The target is QueD-like queosine biosynthesis protein.

Target sequence: MITVTVKHHFSAGHRIPGLPGPGGKCTNLHGHTFGVEWTFRTDSVLVEGIEFAAVKKVLRDWVNTNLDHGYILGVDDTVVISFLEELGSKHYLLSTPPTTEAIASEIATATMVLLPNDDLVSVLVTEGPHNEARWSK

Starting binder sequence: QKKKFNLNDDDSAVGFAFYFFYGDDDDGDDDYDFSPSELDFDLEWALEQAEKYSKMTPSQRKRFRDLFGVNLDDNFNVERAIRRLKRLLQ

This is the structural model for those sequences.
Amino acid sequence: MITVTVKHHFSAGHRIPGLPGPGGKCTNLHGHTFGVEWTFRTDSVLVEGIEFAAVKKVLRDWVNTNLDHGYILGVDDTVVISFLEELGSKHYLLSTPPTTEAIASEIATATMVLLPNDDLVSVLVTEGPHNEARWSK
Amino acid sequence: QKKKFNLNDDDSAVGFAFYFFYGDDDDGDDDYDFSPSELDFDLEWALEQAEKYSKMTPSQRKRFRDLFGVNLDDNFNVERAIRRLKRLLQ
């Protein structure tokens, strides 16, 4: 099996309201630079140069448009949502609290919509030097 | 353990970015020691945040500080922070 990898990063704020934890920081809005790594299965390496560049552009443009320099929030965080709407600030809504796992799953879902003919195997999201979550098919 | 910043030095620009990325955590659970050179700050986004904050009303600024858990006061000079961030990005 041959796989190819696309990497990107973005900075976004998020919070998980009411989550108890040792850091306490998860209940306040805070930001990270997130790393993203998509892994695709391919049976052919001969077209990777051209098709790979197009895949990179689609994925990076989606992340830059939807996530980068914005806030990722659960739909139930109406306090933060209404404030950001008042300010006109960019935000992206998840149906769940915006954990690292939820962000990885959302990126995977969006990727499969954008690239339905490419065989996405996993999405890795890193949050600082110590935290990561991987969605796998 | 908690970071405070001084509005009159370069650390106040980095401190402003640090507050919005890491917050003012007063529970003491965060045991990371960072130098500014070890933090992967998105200084362009920090500048965007500072510019947005400067355009807020005092009530909006208080709501922003409460949501981020940031212990800034009314003498915080966001315009100075903006100038320092712009200099760092040159």

All the structures and binding outcomes here come from computation, and none has been measured.

## Design 1

How would binding shift if the starting binder took on glycine in place of Asp42, glutamine in place of Phe64, lysine in place of Leu67 and leucine in place of Phe68? Asp42 hydrogen-bonds to target Ser11 and His69, while the other three lie against a hydrophobic patch that includes target Leu29 and Phe83.

Binding would probably weaken sharply, and no reliable complex emerges. Bringing polar side chains to that patch is a plausible cause. The starting binder remains the parent sequence, the best so far, on which new swaps are made.

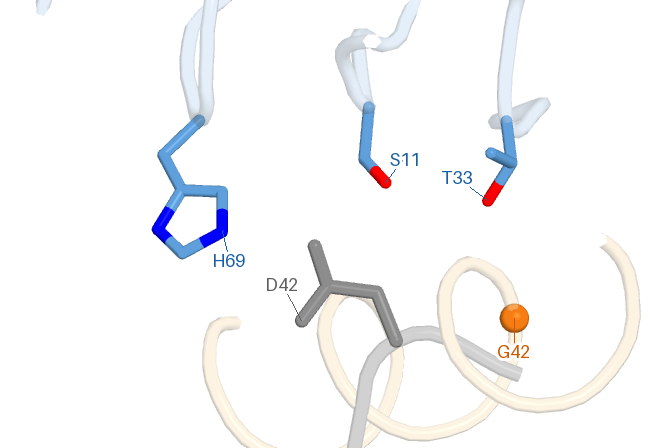
Glycine in place of Asp42, laid onto the parent's pose near target Ser11, Thr33 and His69, with the old side chain gray, the new residue orange and target residues blue. Dashes in these pictures mark polar contacts in a single prediction; the text follows the consensus of the predictions, so the two can differ.

## Design 2

Is binding enhanced by arginine in place of Phe21, phenylalanine in place of Tyr32, glutamine in place of Glu48 and histidine in place of Arg63? These positions meet target Gly31, His130 (faintly), His69 and Phe83, respectively, and Arg63 also forms a salt bridge with target Glu86.

No, predicted binding is reduced. Gln48 keeps a hydrogen bond to target His69, but Arg21 only grazes the surface and His63 drops the salt bridge. Either loss could contribute.

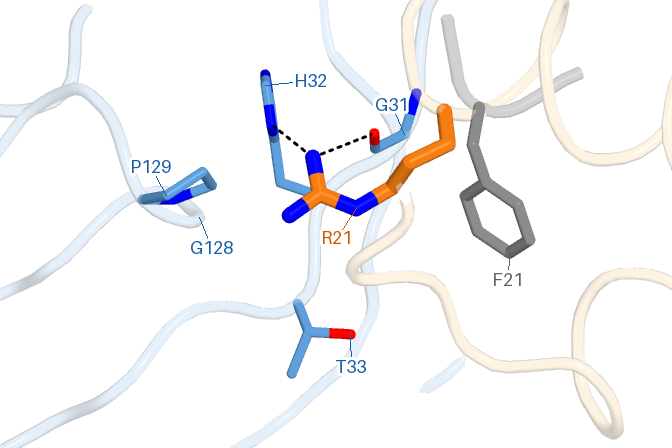
Arginine in place of Phe21, near target Gly31, His32 and Thr33.

## Design 3

Would serine in place of Asp25, phenylalanine in place of Tyr32, phenylalanine in place of Lys52 and proline in place of Leu67 be a gain or a loss? The first three touch target Lys25, His130 (lightly) and Leu87, respectively. Leu67 shares a backbone hydrogen bond with target Leu29.

A large predicted loss, with no dependable pose. Proline lacks an amide hydrogen and may distort the binder's third helix where it meets the target.

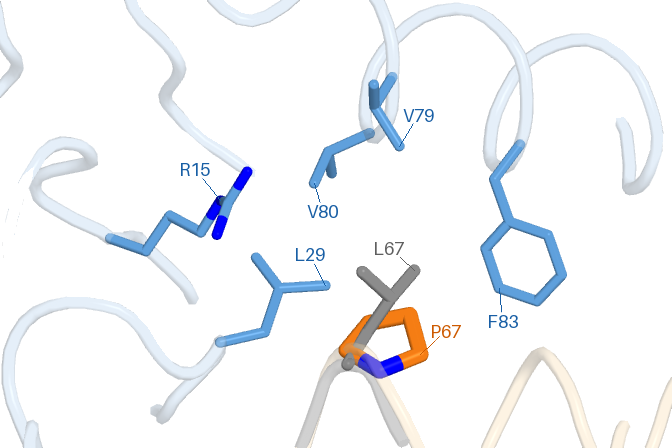
Proline in place of Leu67, near target Leu29, Val80 and Phe83.

## Design 4

How would binding shift with tyrosine in place of Phe21, phenylalanine in place of Glu44, glutamine in place of Glu48 and histidine in place of Gln49? Phe21 rests on target Gly31, Glu44 brushes target His69, and Glu48 and Gln49 hydrogen-bond to target His69 and Tyr71, respectively.

It would likely weaken greatly. The binder finds no trustworthy placement, leaving no contacts to explain why.

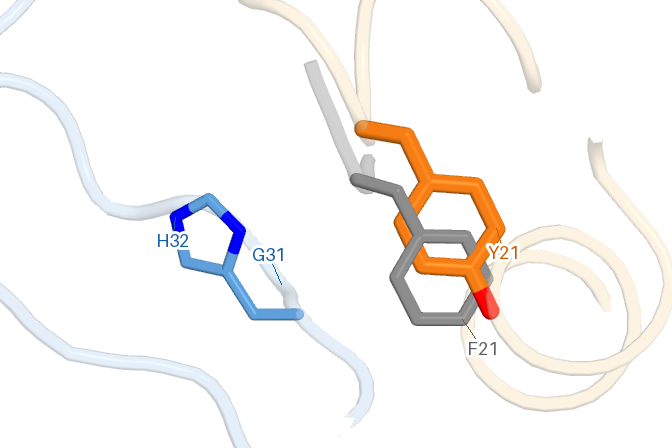
Tyrosine in place of Phe21, near target Gly31 and His32.

## Design 5

Does the binder do better with methionine in place of Phe21, glutamate in place of Asp30, tyrosine in place of Glu44 and valine in place of Leu67? The first three meet target Gly31, Lys25 (through a salt bridge) and His69 (slightly). Leu67 covers target Leu29, Val80 and Phe83.

No, predicted binding falls steeply. The pose shifts, the first three positions lose steady contact, and Val67 reaches only target Val80. Valine may be too short to span the patch.

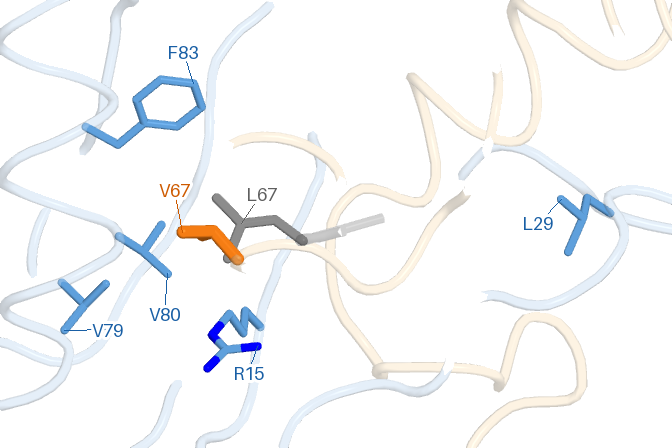
Valine in place of Leu67, near target Leu29, Val80 and Phe83.

## Design 6

Would lysine in place of Asp40, asparagine in place of Phe41, phenylalanine in place of Trp45 and tryptophan in place of Phe64 help or hurt? Asp40's backbone hydrogen-bonds to target Thr33, and Phe41 has no stable partner. Trp45 lies across target Ser11, Ala12, Gly31, His69 and Tyr71, and Phe64 sits on target Phe83.

They are predicted to help, and this design becomes the parent sequence. Lys40 makes no lasting contact, but Asn41 hydrogen-bonds to target Ser11, Asp68 and His69. Phe45 covers much the same surface as before, and Trp64 stays on target Phe83. The binder's Ser37 and Glu38 now reach target His9, and its Asp42 no longer sits close to the like charge of target Asp68. A better polar fit probably helps, though no single swap can be credited.

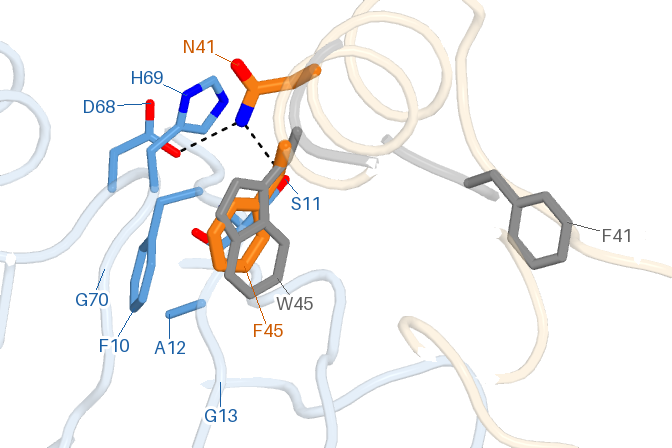
Phenylalanine in place of Trp45 and asparagine in place of Phe41, near target Ser11, Ala12, Asp68 and His69.

## Design 7

What would happen to binding with threonine in place of Tyr22, glutamine in place of Phe34, leucine in place of Ser37 and leucine in place of Phe45? Tyr22 skims target Gly31, Phe34 lies on target Thr33 and Gly128, Ser37 hydrogen-bonds to target His9, and Phe45 spans target Ser11, Ala12 and His69 through Tyr71.

It would probably weaken sharply. Thr22 and Gln34 have no steady partners, Leu37 merely leans on target His9, and Leu45 retains only target Ser11 and His69. Leucine seems to cover less than a flat ring does.

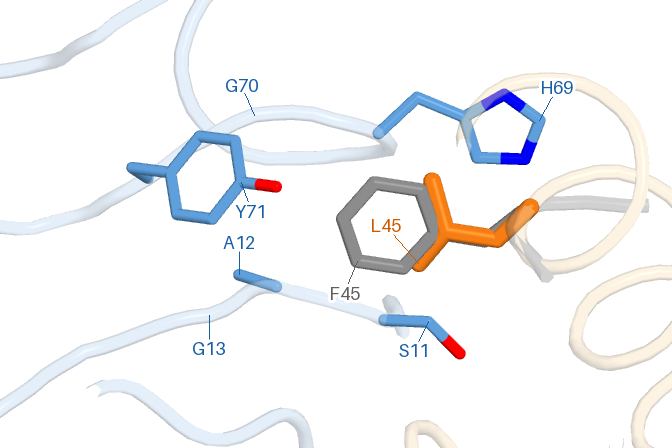
Leucine in place of Phe45, near target Ser11, Ala12, His69 and Tyr71.

## Design 8

Is binding enhanced by glutamine in place of Ser37, glutamine in place of Glu44, aspartate in place of Glu48 and tyrosine in place of Phe68? Ser37 bonds to target His9, both glutamates graze target His69, and Phe68 contacts target Leu29 and Tyr71.

No, it is predicted to drop. Tyr68 adds a hydrogen bond to target Tyr71, but Gln37 and the binder's Glu38 let go of target His9, and its Asn41 trades target Ser11 for His9. The disturbed polar network may outweigh the new bond.

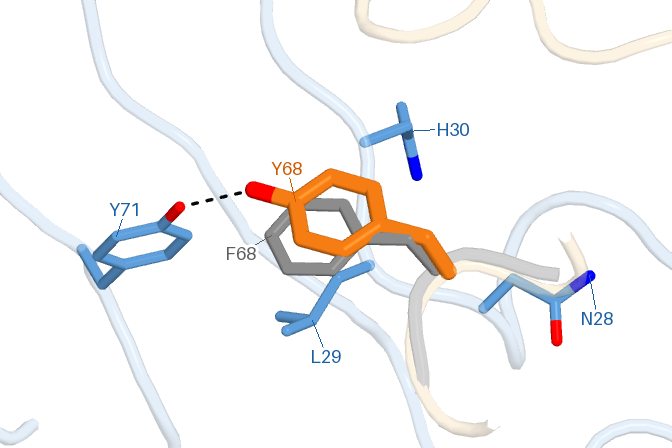
Tyrosine in place of Phe68, near target Leu29, His30 and Tyr71.

## Design 9

Would asparagine in place of Tyr22, methionine in place of Gln60, glutamate in place of Asp66 and tyrosine in place of Leu67 be a gain or a loss? Tyr22 and Asp66 lightly touch target Gly31 and Asn28, respectively. Gln60 meets target Phe83 and Glu86, and Leu67 meets target Leu29, Val80 and Phe83.

Neither one, by prediction, so the parent sequence stays. Met60 exchanges the hydrogen bond to target Glu86 for packing on Leu87. Tyr67 keeps the backbone bond to target Leu29 and covers Val79, Val80 and Phe83, suggesting room for a larger side chain.

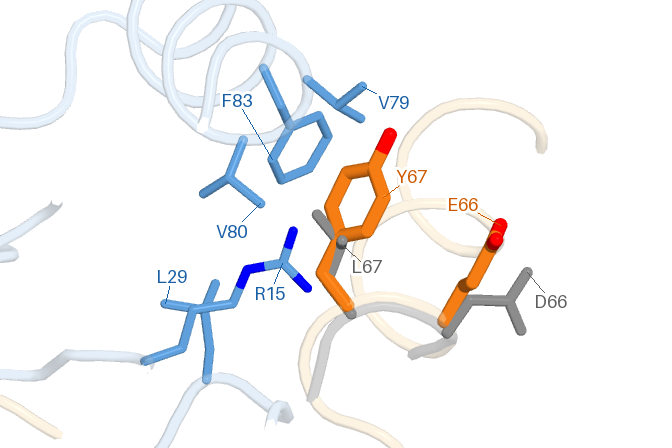
Tyrosine in place of Leu67 and glutamate in place of Asp66, near target Leu29, Val79, Val80 and Phe83.

## Design 10

How would binding shift with tyrosine in place of Phe34, alanine in place of Glu38, glutamine in place of Glu44 and serine in place of Gly69? Phe34 touches target Thr33 and Gly128, and Glu38 touches target His9 and Thr33. Glu44 and Gly69 just reach target His69 and Asn28, respectively.

It would probably stay about level, and the swaps are not kept. Tyr34 holds target Thr33, Ala38 holds His9, and Ser69 settles on Asn28. Glu38's charge appears dispensable here.

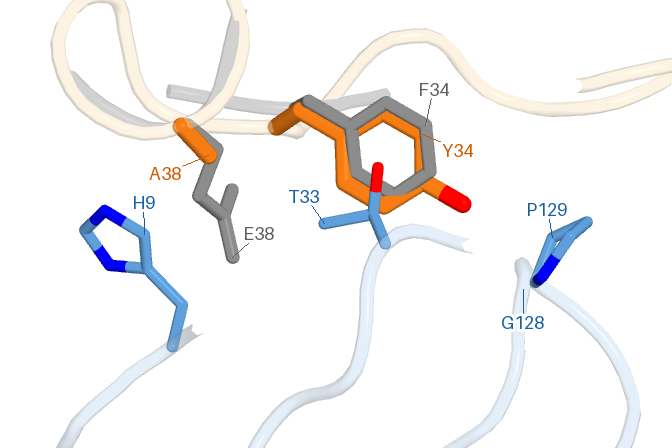
Alanine in place of Glu38 and tyrosine in place of Phe34, near target His9, Thr33 and Gly128.

## Design 11

Does binding improve with arginine in place of Tyr22, asparagine in place of Glu44, histidine in place of Phe45 and glutamate in place of Gln60? The first two graze target Gly31 and His69, respectively. Phe45 packs broadly between target Ser11 and Tyr71, and Gln60 hydrogen-bonds to target Glu86.

No, predicted binding is far weaker, without a credible pose. Histidine may be too polar for position 45, and Glu60 could repel target Glu86.

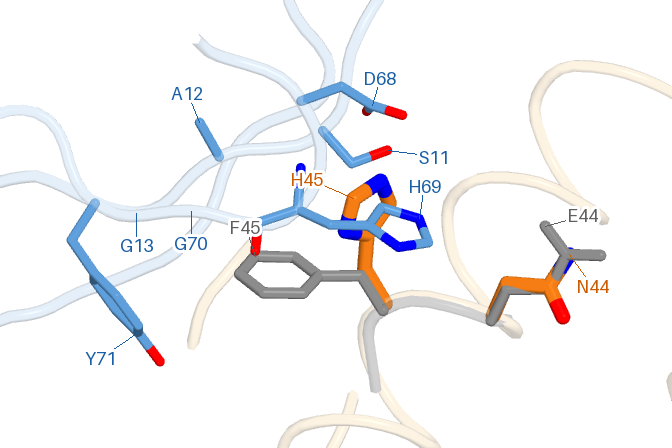
Histidine in place of Phe45 and asparagine in place of Glu44, laid onto the parent's pose near target Ser11, His69 and Tyr71.

## Design 12

Would tyrosine in place of Phe21, glutamine in place of Glu38, serine in place of Asn41 and methionine in place of Phe45 be a gain or a loss? Phe21 meets target Gly31, and Glu38 meets target His9 and Thr33. Asn41 bonds to target Ser11, Asp68 and His69, beside Phe45's broad footprint.

A large predicted loss. Tyr21 adds target His32, but Gln38 keeps only target Thr33, Ser41 only Ser11, and Met45 only His69. Serine is probably too short to bridge asparagine's partners, and methionine a poor substitute for a ring.

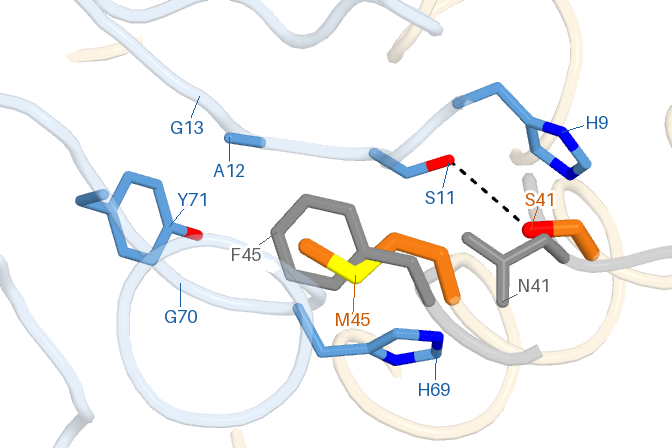
Methionine in place of Phe45 and serine in place of Asn41, near target Ser11, His69 and Tyr71.

## Design 13

How would binding shift with phenylalanine in place of Tyr22, histidine in place of Asp25, alanine in place of Phe68 and alanine in place of Arg84? Tyr22 and Asp25 skim target Gly31 and Lys25, respectively. Phe68 lies on target Leu29 and Tyr71, and Arg84 has no steady partner.

It would probably strengthen, making this the new parent sequence. Phe22 forms a backbone hydrogen bond with target Gly31 and packs against Gly31 and His32. His25 and Ala68 touch the target only lightly, and Ala84 has no lasting contact. The binder's Trp64 now reaches target Leu29 and Tyr71, perhaps using space that Phe68 vacates. Either region could account for the gain.

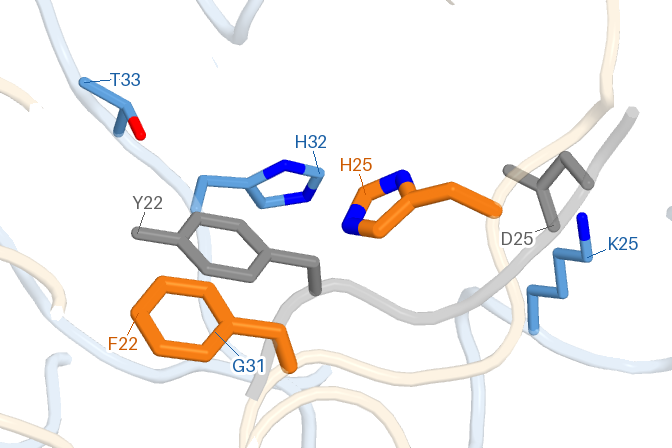
Phenylalanine in place of Tyr22 and histidine in place of Asp25, near target Lys25, Gly31 and His32.

## Design 14

Is binding enhanced by tryptophan in place of Asp26, isoleucine in place of Asp29, leucine in place of Asn41 and glutamine in place of Glu44? Asp26, Asp29 and Glu44 make glancing contacts with target Lys25, Pro129 and His69, respectively. Asn41 hydrogen-bonds to target Ser11, Asp68 and His69.

No, it is expected to decline. Trp26 and Ile29 find no stable partners. Leu41 moves onto target His9 and Thr33, while the binder's Ser37 and Glu38 lose target His9. Leucine's side chain cannot hydrogen-bond, which is a likely cost.

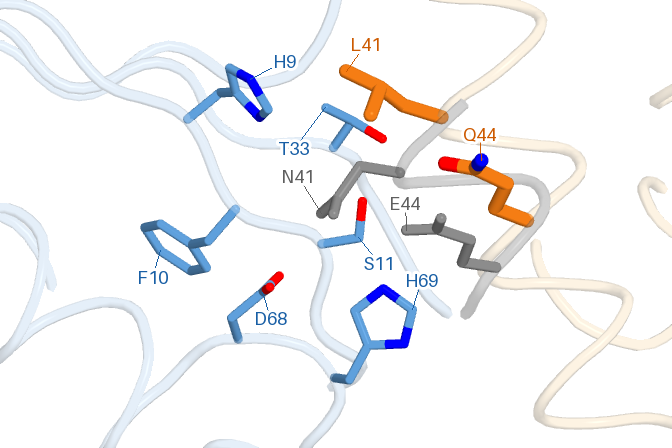
Leucine in place of Asn41 and glutamine in place of Glu44, near target His9, Ser11, Asp68 and His69.

## Design 15

Would alanine in place of Phe21, glutamine in place of Phe22, threonine in place of Gln60 and isoleucine in place of Leu67 help or hurt? Both phenylalanines make backbone bonds with target Gly31. Gln60 reaches target Phe83, Glu86 and Leu87, and Leu67 covers target Val80 and Phe83.

They are predicted to hurt. Ala21 bonds to the backbone of target His32, but Gln22 makes only faint contact. Thr60 keeps just target Phe83, and Ile67 trades target Val80 for Leu29. Thinner packing in both regions may be responsible.

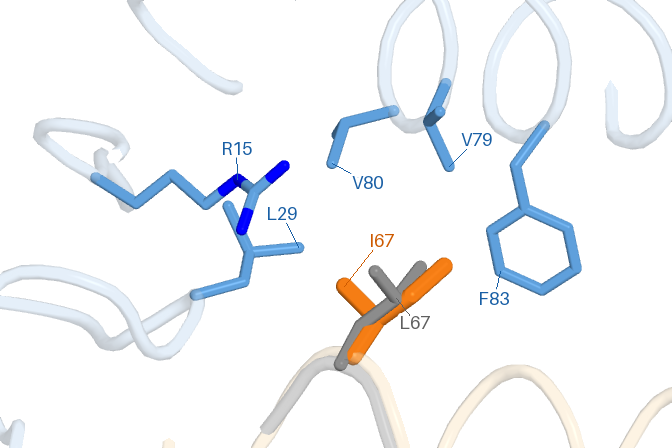
Isoleucine in place of Leu67, near target Leu29, Val80 and Phe83.

## Design 16

How would binding shift with tyrosine in place of Phe22, phenylalanine in place of Asn41, methionine in place of Asp42 and glutamine in place of Ala68? Phe22 holds target Gly31 and His32, and Ala68 brushes target Leu29. Asn41 and Asp42 together hydrogen-bond to target Ser11, Thr33, Asp68 and His69.

It would likely weaken greatly. Gln68 packs against target Leu29, but Tyr22 lacks the backbone bond to target Gly31. Phe41 turns to target His9 and Thr33, with a backbone bond to Ser11, and Met42 scarcely makes contact. Nonpolar side chains seem ill suited to this polar site.

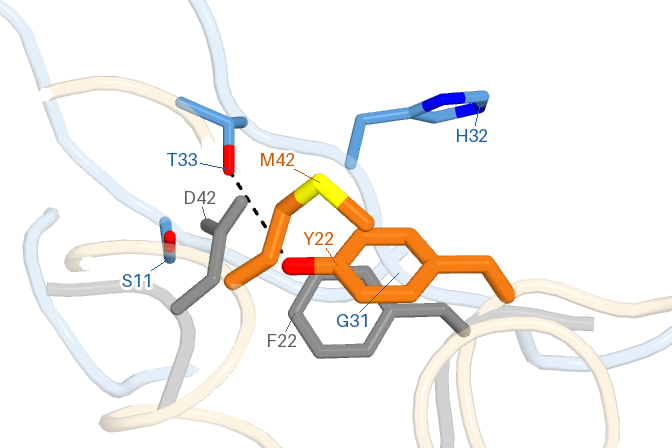
Tyrosine in place of Phe22 and methionine in place of Asp42, near target Ser11, Gly31, His32 and Thr33.

## Design 17

Does binding improve with methionine in place of Phe21, threonine in place of Ser37, alanine in place of Glu48 and proline in place of Lys52? The first three hydrogen-bond to target Gly31, His9 and His69, respectively, while Lys52 grazes target Gly88 through Lys90.

No, predicted binding drops steeply. Those hydrogen bonds all vanish, and the binder's Phe34 loses target Thr33 and Gly128. Pro52 has no steady contact and may also disrupt the second helix.

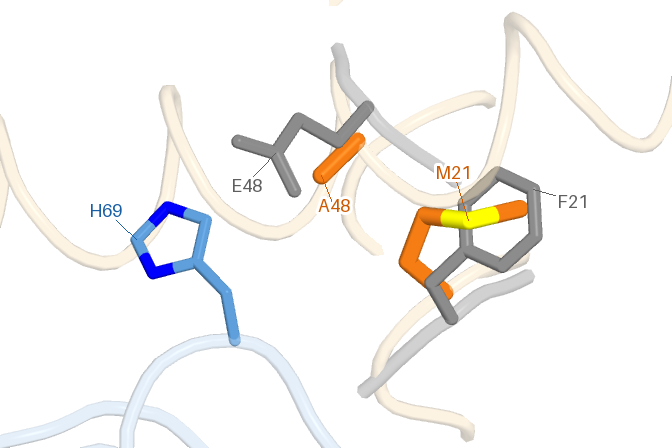
Methionine in place of Phe21 and alanine in place of Glu48, with target His69.

## Design 18

Would phenylalanine in place of Tyr32, tyrosine in place of Phe34, aspartate in place of Glu38 and valine in place of Leu67 be a gain or a loss? Tyr32 rests on target Pro129, Phe34 on Thr33 and Gly128, Glu38 on His9 and Thr33, and Leu67 on Val80 and Phe83.

A large predicted loss. Phe32 keeps its contact and Asp38 adds a hydrogen bond to target His9, but Tyr34 hardly reaches target Thr33 and Val67 misses target Phe83. Since Tyr34 is tolerated in design 10, the short valine is the likelier suspect, though the contacts do not fully explain so large a drop.

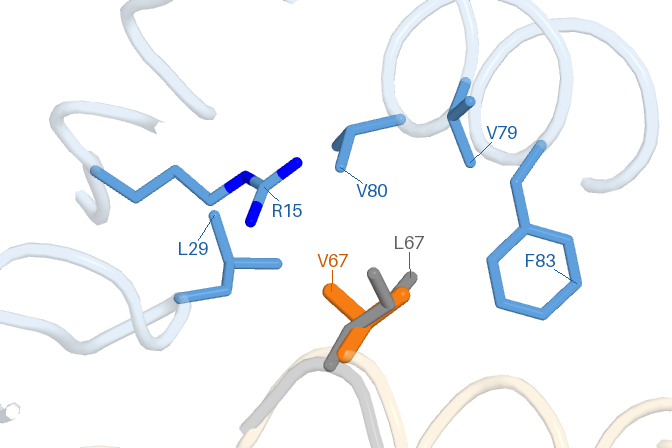
Valine in place of Leu67, near target Leu29, Val80 and Phe83.

## What the predictions favor

The best overall is design 13, which also carries the swaps from design 6 and is predicted to bind better than the starting binder.

Final binder sequence: QKKKFNLNDDDSAVGFAFYFFFGDHDDGDDDYDFSPSELKNDLEFALEQAEKYSKMTPSQRKRWRDLAGVNLDDNFNVERAIRALKRLLQ

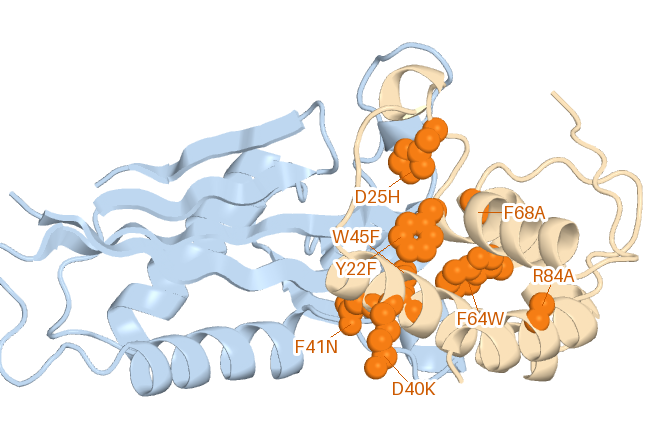
The whole final complex, with the target pale blue, the binder pale orange and side chains that differ from the start as orange spheres.

Because the swaps come in groups, each preference is an inference. Around target Ser11, Thr33, Asp68 and His69, the predictions favor short hydrogen-bonding side chains, namely the binder's Asn41 and Asp42, with Ser37 reaching target His9. Next to them, position 45 suits a hydrophobic aromatic ring, such as phenylalanine, lying across target Ala12, His69 and Tyr71.

The target's patch of Leu29, Val80, Phe83, Leu84 and Leu87 calls for hydrophobic bulk from the binder: tryptophan at 64 and leucine, or perhaps tyrosine, at 67, with alanine sufficient at 68. At its edge, the binder's Gln60 and Arg63 pair with target Glu86. Phenylalanines at binder positions 21 and 22 are favored beside target Gly31 and His32, where backbone hydrogen bonds form.

The predictions argue against nonpolar replacements for the binder's Asn41 and Asp42, leucine, methionine or histidine at 45, valine or lysine at 67, and proline in the helices that face the target.